User: The target is a bacterial DUF4440 domain-containing protein, possibly just one domain of it: MTQVRQAIEEENAKFGEAVRQADGAAIAGLYTEDATLLPPDSDLIKGRGGIEAFWKGGLQMGIKEAVLTTVDLSGGGDLAYEIGKFALKIQPEGQEPIEQKGKYVVVWKKAPDAGWKLHVDIWNSGPAATQGR

The starting binder is a nanobody: QVQLVESGGGLVQVGGSLRLSCVVSGSSIEFFPLGWYRQAPGKRREMVADIGSGGRTYYAGSVKGRFTISRDNAKKTSYLQMNNVKPEDTGVYYCRLNAFIDYWGQGTQVTVSS

This is the structural model for those sequences.
């Protein structure tokens, strides 16, 4: 489990780096090809193509930084689930930056020779963030 | 940059109809919920209607059966059809886009007169 946690934390760091680079394709590449994304208050999104379009939209909305912190991790074999916290830095063009915090569950799937990838990703907000007026 | 612009507000007689539009610029809307809120004089802003990215709708009890929210993702537009309006529907109507944070329009005034 320690090696699995380290590997997943490394994938979370790659997610943060892809966000900093505004690279939606790189973000989507961290998911399995048939992954499912479950954004709050939205229908689920299936498949890497739709996930890429979603994150490109988020980057266009002003997401600049994502910090992902693992809280709990469990599982066995080629499946693991992670409970984590996120902090997003969001700065829409011409507006003050804001930070949004929340929490997530990710089901990770290990592919042979490909390492751990996000397979199911669900999140929601924590306490309300300060928003501009 | 993302901007929301409402239109279609104005004066309408009790029992009449009005259609509000909200055009979003600066991003696609296909993956994000849209909504309409309103604020009457002396009251807090309240939800009127929401529509999810898959088209599922939700309405405040006070407008259910009278108002209809819809979306056109290709035109980046949300609509609120207001039928059988009542004096209680008077207020400023705000378009909402929920995309990691809430984006709001500047509002359009609806005034219901007898």
């Amino acid at each position: 489990m320690t090696q699995v946690r380290q590997a997943i934390e490394e994938e979370n760091a790659k997610f943060g780096e892809a966000v900093r680079q505004a690279d939606g394709a790189a973000i989507a590449g961290l998911y399995t090809e048939d992954a499912t994304l479950l954004p709050p208050d939205s229908d689920l999104i299936k498949g890497r193509g739709g996930i890429e379009a979603f994150w490109k939209g988020g980057l266009q909305m002003g997401i600049k930084e994502a910090v992902l912190t693992t809280v709990d991790l469990s599982g066995g074999g080629d499946l693991a689930y992670e409970i984590g916290k996120f902090a997003l830095k969001i700065q829409p063009e011409g507006q003050e930056p804001i930070e949004q915090k929340g929490k997530y569950v990710v089901v990770w799937k290990k592919a042979p020779d490909a390492g751990w990838k996000l397979h199911v990703d669900i999140w929601n907000s924590g306490p309300a963030a300060t928003q501009g007026r | 940059q993302v901007q929301l612009v409402e239109s279609g507000g104005g004066l309408v007689q009790v029992g009449g109809s009005l259609r509000l539009s909200c055009v979003v610029s600066g991003s696609s809307i296909e993956f994000f919920p849209l909504g309409w809120y309103r604020q009457a004089p002396g009251k807090r802003r309240e939800m009127v209607a929401d529509i999810g990215s898959g088209g599922r709708t939700y309405y405040a009890g006070s407008v259910k059966g009278r108002f209809t929210i819809s979306r056109d993702n290709a035109k980046k537009t949300s609509y609120l059809q207001m039928n059988n309006v009542k004096p209680e529907d008077t207020g400023v109507y705000y378009c909402r886009l929920n995309a990691f944070i809430d984006y709001w329009g500047q509002g359009t005034q609806v005034t219901v007169s007898s």

Where do they meet?

Model: The site spans a helical stretch of the target carrying Phe54, Trp55 and Met61, a loop from Asp41 to Ile45, and strand residues including Ile90 and Gln100. All three of the binder's CDR loops reach it. Every structure and outcome here is a computed prediction, not an assay result. Numbering is sequential along each chain rather than by an antibody scheme.

User: Does Phe32Tyr/Asn98His weaken or strengthen the binder's grip?

Model: It strengthens the predicted grip, so this mutant becomes the best design so far. In CDR3, Asn98 has no steady partner, whereas His98 reaches and hydrogen-bonds to target Asp41, a natural match for a carboxylate. In CDR1, Tyr32 keeps the old ring's contact with target Met61 but loses target Phe54. The new bond may help, but neither replacement can be credited alone.

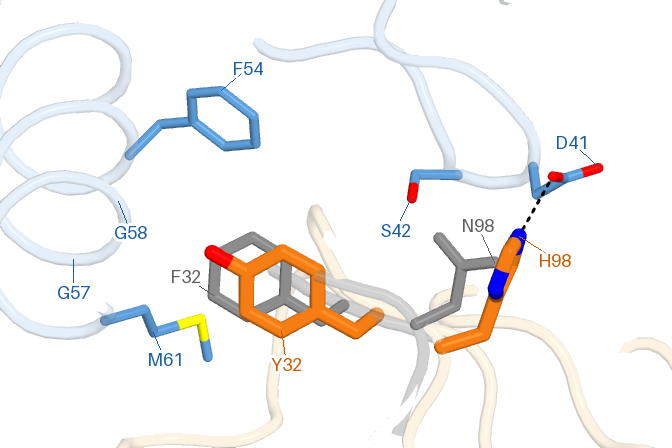
Phe32Tyr/Asn98His near target Asp41, Phe54 and Met61, with old side chains gray, new ones orange and target residues blue. Each close-up shows one of several predicted models, with close polar atoms joined by dashes; the text goes by what most predictions agree on, which may be fewer bonds.

User: If we swap in Phe31Trp/Gly54Ser, does the binder hold on any differently?

Model: Not really; the predicted hold is about the same, and the mutant is not kept. Like Phe31, Trp31 lies against target Ile45, Ala53 and Phe54 and makes a backbone hydrogen bond to target Ser42. In CDR2, Ser54 only grazes target Asp43, as glycine does. The binder's Ser53 gains a bond to target Ser42, while its His98 loses target Asp41.

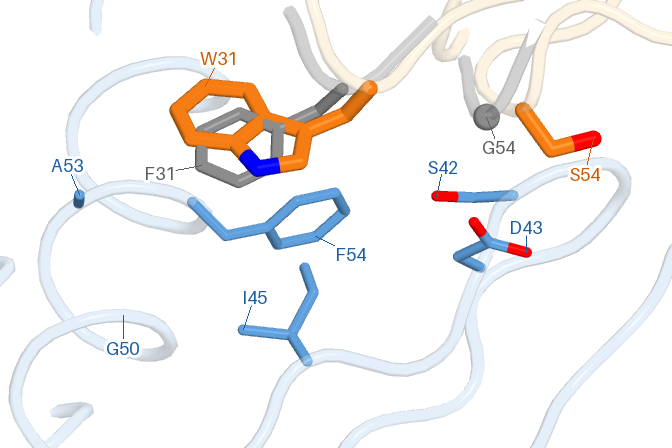
Phe31Trp/Gly54Ser with target Ser42, Asp43, Ile45, Ala53 and Phe54.

User: Is Phe31Gln something I'd regret ordering?

Model: Probably; predicted binding gets worse. Gln31 still touches target Ile45, Ala53 and Phe54, but its backbone bond to target Ser42 is gone, as is the bond from binder Ser53 to target Asp43. A flexible, polar amide likely suits this nonpolar patch less well than a ring.

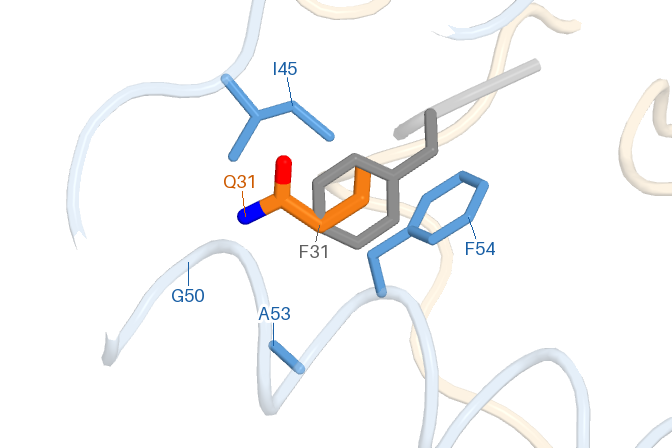
Phe31Gln beside target Ile45, Ala53 and Phe54.

User: How would Ser53Arg/Ile101Leu change engagement with the target?

Model: It greatly weakens the modelled engagement. In CDR2, Arg53 spreads over target Ser42, Asp43 and Ile45, but loses serine's hydrogen bond to the Asp43 backbone. In CDR3, Leu101 meets the same target residues as isoleucine: Ile90, Pro92 and Ile98. The lost bond is a plausible cause, though the replacements are not separated.

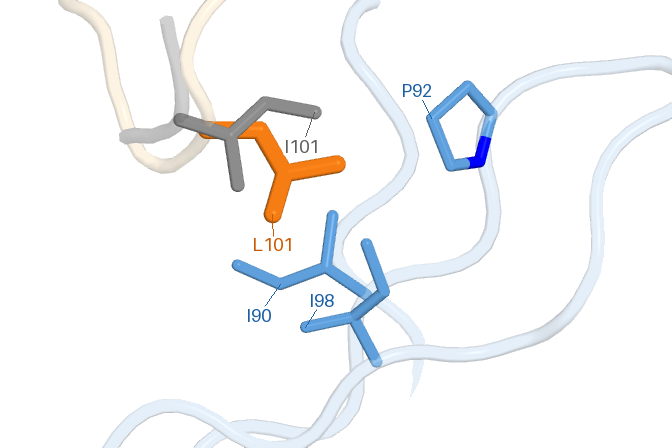
Ile101Leu against target Ile90, Pro92 and Ile98.

User: What does Phe31Arg/Leu97Tyr do to affinity?

Model: It sharply reduces predicted affinity, and no reliable bound arrangement emerges. Phe31 normally covers the target's nonpolar patch around Ile45, while Leu97 in CDR3 only brushes target Met61. A charge on that patch may be costly, but the tyrosine could also be responsible.

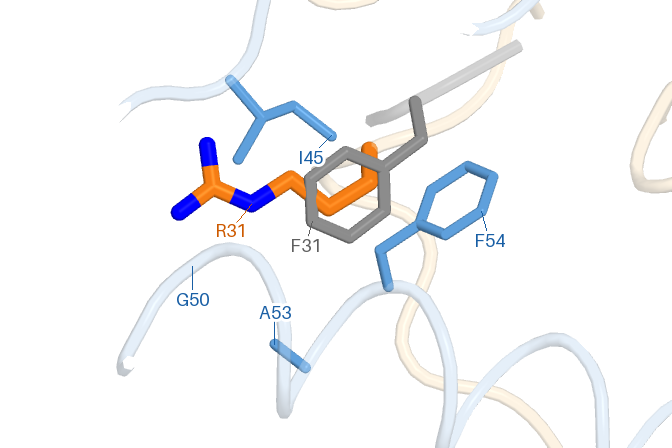
Phe31Arg with target Ile45, Ala53 and Phe54.

User: Does Gly54Phe/Asp102Gln leave binding intact?

Model: No, it is predicted to impair binding. The binder's new Phe54 rests against target Asp43, which glycine only skims. In CDR3, Gln102 loses aspartate's faint contact with target Gln131 and Arg133. Removing a negative charge near an arginine might matter, but these small contact changes do not settle the cause.

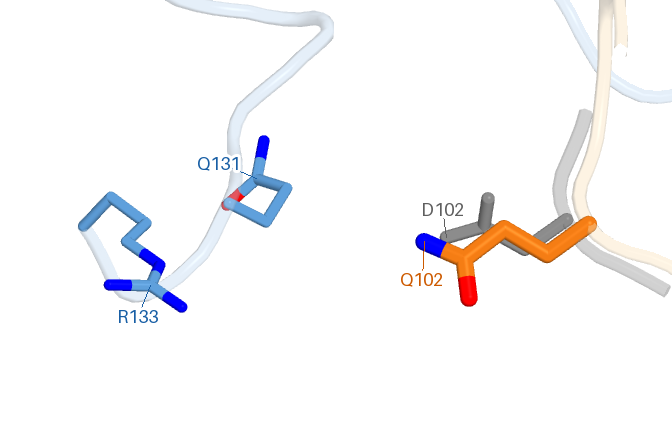
Asp102Gln near target Gln131 and Arg133.

User: Does His98Asn/Phe100Asp tighten or loosen the grip?

Model: It loosens the predicted grip severely, leaving no trustworthy model of the complex. In the best design so far, His98 bonds to target Asp41, and Phe100 in CDR3 nestles among target Phe54, Trp55, Gly58, Ile63 and Leu88. Burying a carboxylate in that oily pocket is probably expensive, although the histidine is lost too.

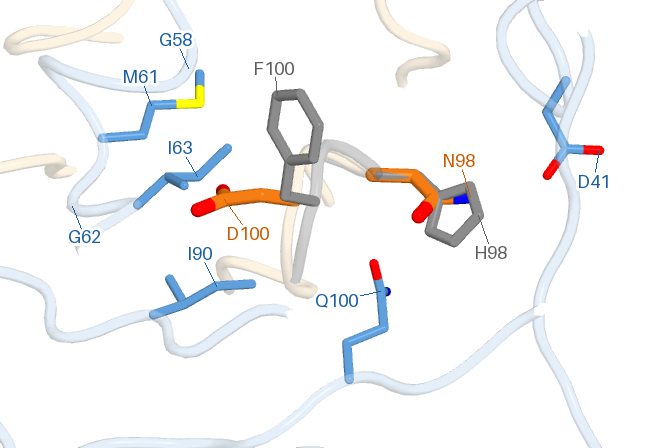
His98Asn/Phe100Asp laid onto the earlier design's pose, with target Asp41, Gly58, Ile63 and Gln100.

User: With Ser27Ala/Phe100Gly, does the binder hold on any differently?

Model: Yes, it is predicted to lose much of its hold. Gly100 keeps the backbone hydrogen bond to target Gln100 but gives up all of the ring's pocket contacts. In CDR1, serine's contact with target Met61 fades to a graze with Ala27, and binder His98 also loses target Asp41. The empty pocket is the likeliest explanation.

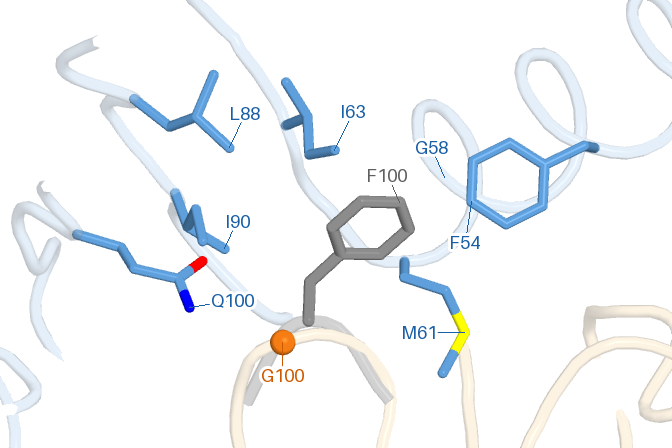
Phe100Gly with target Phe54, Ile63, Leu88 and Gln100.

User: Would I regret ordering Ser53Leu?

Model: Probably; computed binding is far worse. Leu53 still touches target Ser42 but cannot make serine's hydrogen bond to the target Asp43 backbone, and binder Phe31 loses its bond to Ser42. Together with the arginine mutant, this suggests that a small hydrogen-bonding side chain fits best against this loop.

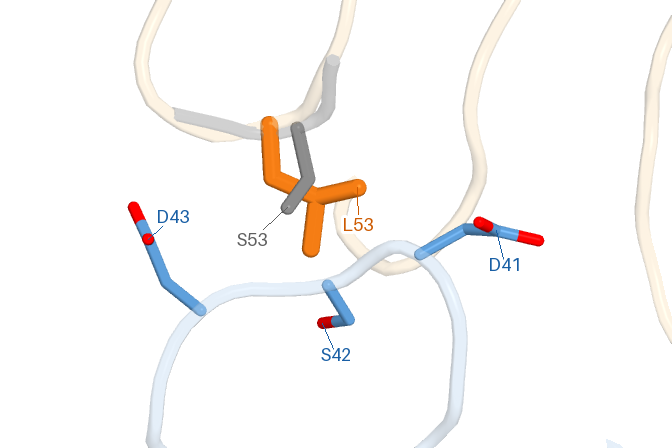
Ser53Leu beside target Asp41, Ser42 and Asp43.

User: How would Tyr32Gln/His98Asn change engagement?

Model: It weakens predicted engagement drastically, and the binder cannot be placed with confidence. It removes both the ring that touches target Met61 and the histidine that bonds to target Asp41. The starting design manages with Asn98 alongside Phe32, so losing the ring at 32 probably contributes.

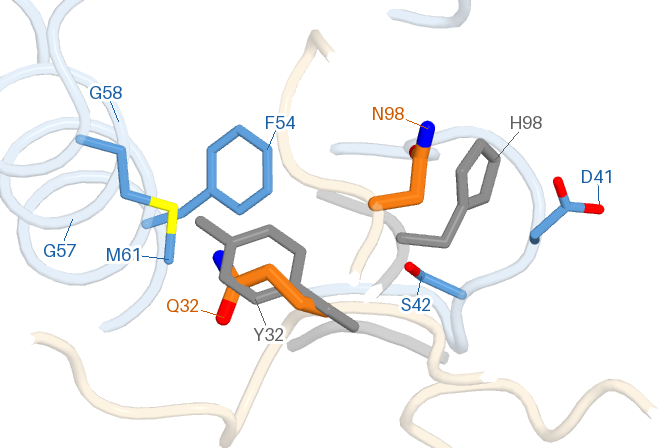
Tyr32Gln/His98Asn with target Asp41, Phe54 and Met61.

User: And what does Ser27Leu do to affinity?

Model: It raises predicted affinity, making this the best design so far. Serine touches only target Met61, while Leu27 reaches Gly57 too. Binder Phe100 adds contacts with target Met61 and Trp123, and binder Tyr103 trades its bond to the Met61 backbone for packing against that residue. The larger nonpolar side chain probably covers this part of the helix more fully.

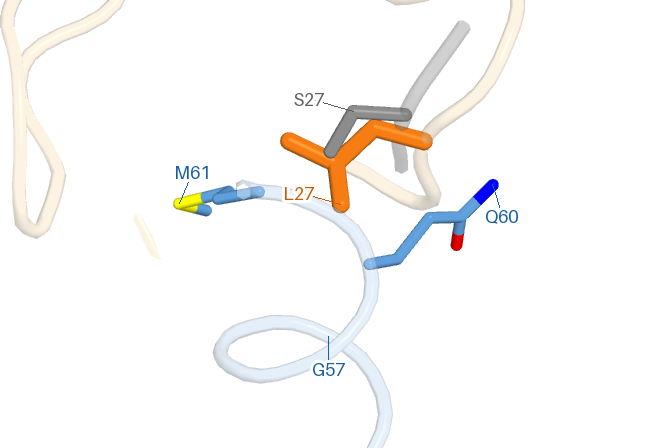
Ser27Leu against target Gly57, Gln60 and Met61.

User: Does Phe31Ile/His98Trp leave binding intact?

Model: No, modelled binding suffers. Trp98 preserves histidine's hydrogen bond to target Asp41, but Ile31 keeps only target Phe54, losing Ile45, Ala53 and the bond to Ser42. Binder Leu27 also comes away from the helix. Being nonpolar may not be enough at 31, though the bulkier tryptophan could share the blame.

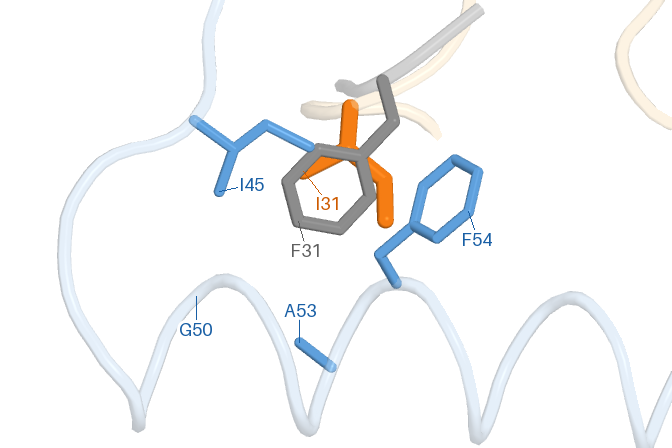
Phe31Ile with target Ile45, Ala53 and Phe54.

User: Does Phe100Ile weaken or strengthen the grip?

Model: It weakens the predicted grip greatly. Ile100 retains target Met61, Ile63 and the backbone bond to Gln100, but no longer reaches Phe54, Trp55, Gly58, Leu88 or Trp123. This lone replacement suggests that the pocket needs the reach and flat shape of an aromatic ring.

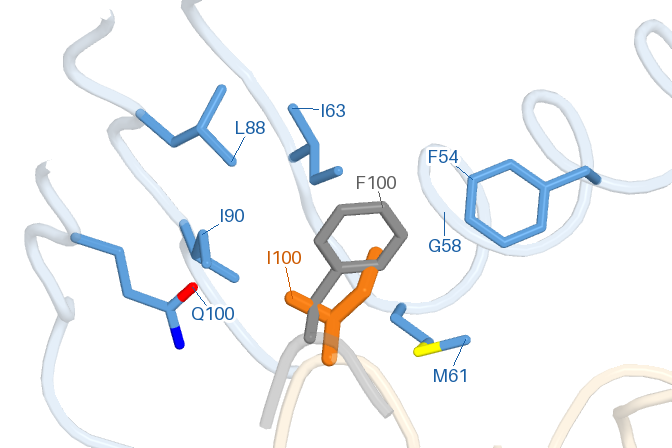
Phe100Ile among target Phe54, Met61, Ile63 and Leu88.

User: If we swap in Tyr32Leu/Ala99Val, does the hold change?

Model: Yes, the predicted hold is much poorer. Leu32 only skims target Phe54 and Met61, whereas tyrosine sits against Met61. In CDR3, Val99 adds target Phe54 to alanine's Met61 contact. Binder Arg56 gains a salt bridge to target Asp43, but binder Phe31 loses target Phe54 and His98 loses its bond to target Asp41. Either replacement might be unsettling its neighbors.

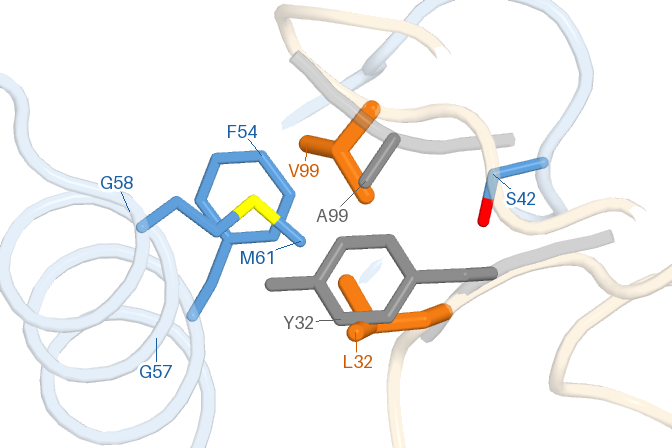
Tyr32Leu/Ala99Val near target Phe54 and Met61.

User: Is Gly54Asp/Arg56Ser one I'd regret ordering?

Model: No, it improves predicted binding and becomes the best design so far. In CDR2, Asp54 makes fuller contact with target Asp43 than glycine does, while neither arginine nor serine at 56 has a steady partner. The contacts do not explain the gain, since neighboring aspartates would usually repel, and neither replacement is isolated.

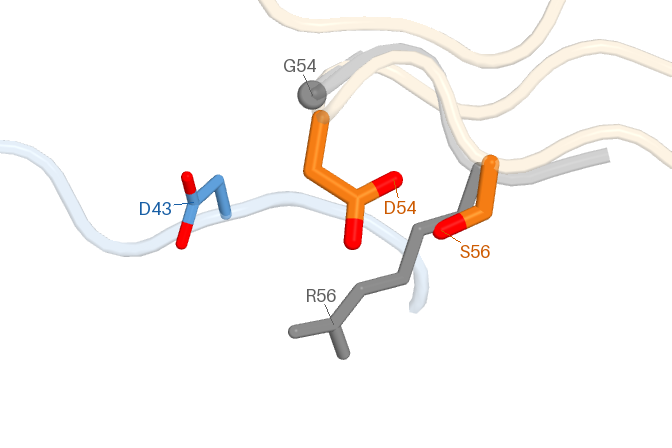
Gly54Asp/Arg56Ser near target Asp43.

User: Which design is best overall?

Model: That last mutant, which carries Ser27Leu/Phe32Tyr/Gly54Asp/Arg56Ser/Asn98His. It is predicted to bind far better than the start, and its interface is modelled with confidence.

Its sequence is: QVQLVESGGGLVQVGGSLRLSCVVSGLSIEFYPLGWYRQAPGKRREMVADIGSDGSTYYAGSVKGRFTISRDNAKKTSYLQMNNVKPEDTGVYYCRLHAFIDYWGQGTQVTVSS

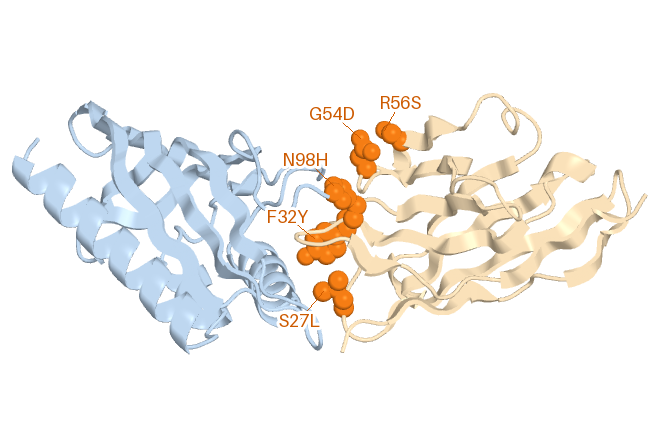
The whole final complex, with the target pale blue, the binder pale orange and the side chains that differ from the start as orange spheres.

User: So what does this target want from a binder?

Model: The predictions favor phenylalanine at binder position 100, filling the pocket lined by target Phe54, Trp55, Ile63, Leu88 and Trp123. They favor another ring at 31, over target Ile45, Ala53 and Phe54, with leucine at 27 and tyrosine at 32 against target Met61. Along the target's polar loop, they favor serine at 53 bonding to the Asp43 backbone and histidine at 98 bonding to Asp41. Tyr32 and His98 are supported as a pair, as are the binder's Asp54 and Ser56.

They argue against isoleucine at 100, glutamine at 31 and leucine at 53. On the less direct evidence of paired replacements, they also disfavor a charge at 31 or 100, an emptied pocket, arginine at 53 and losing the ring at 32.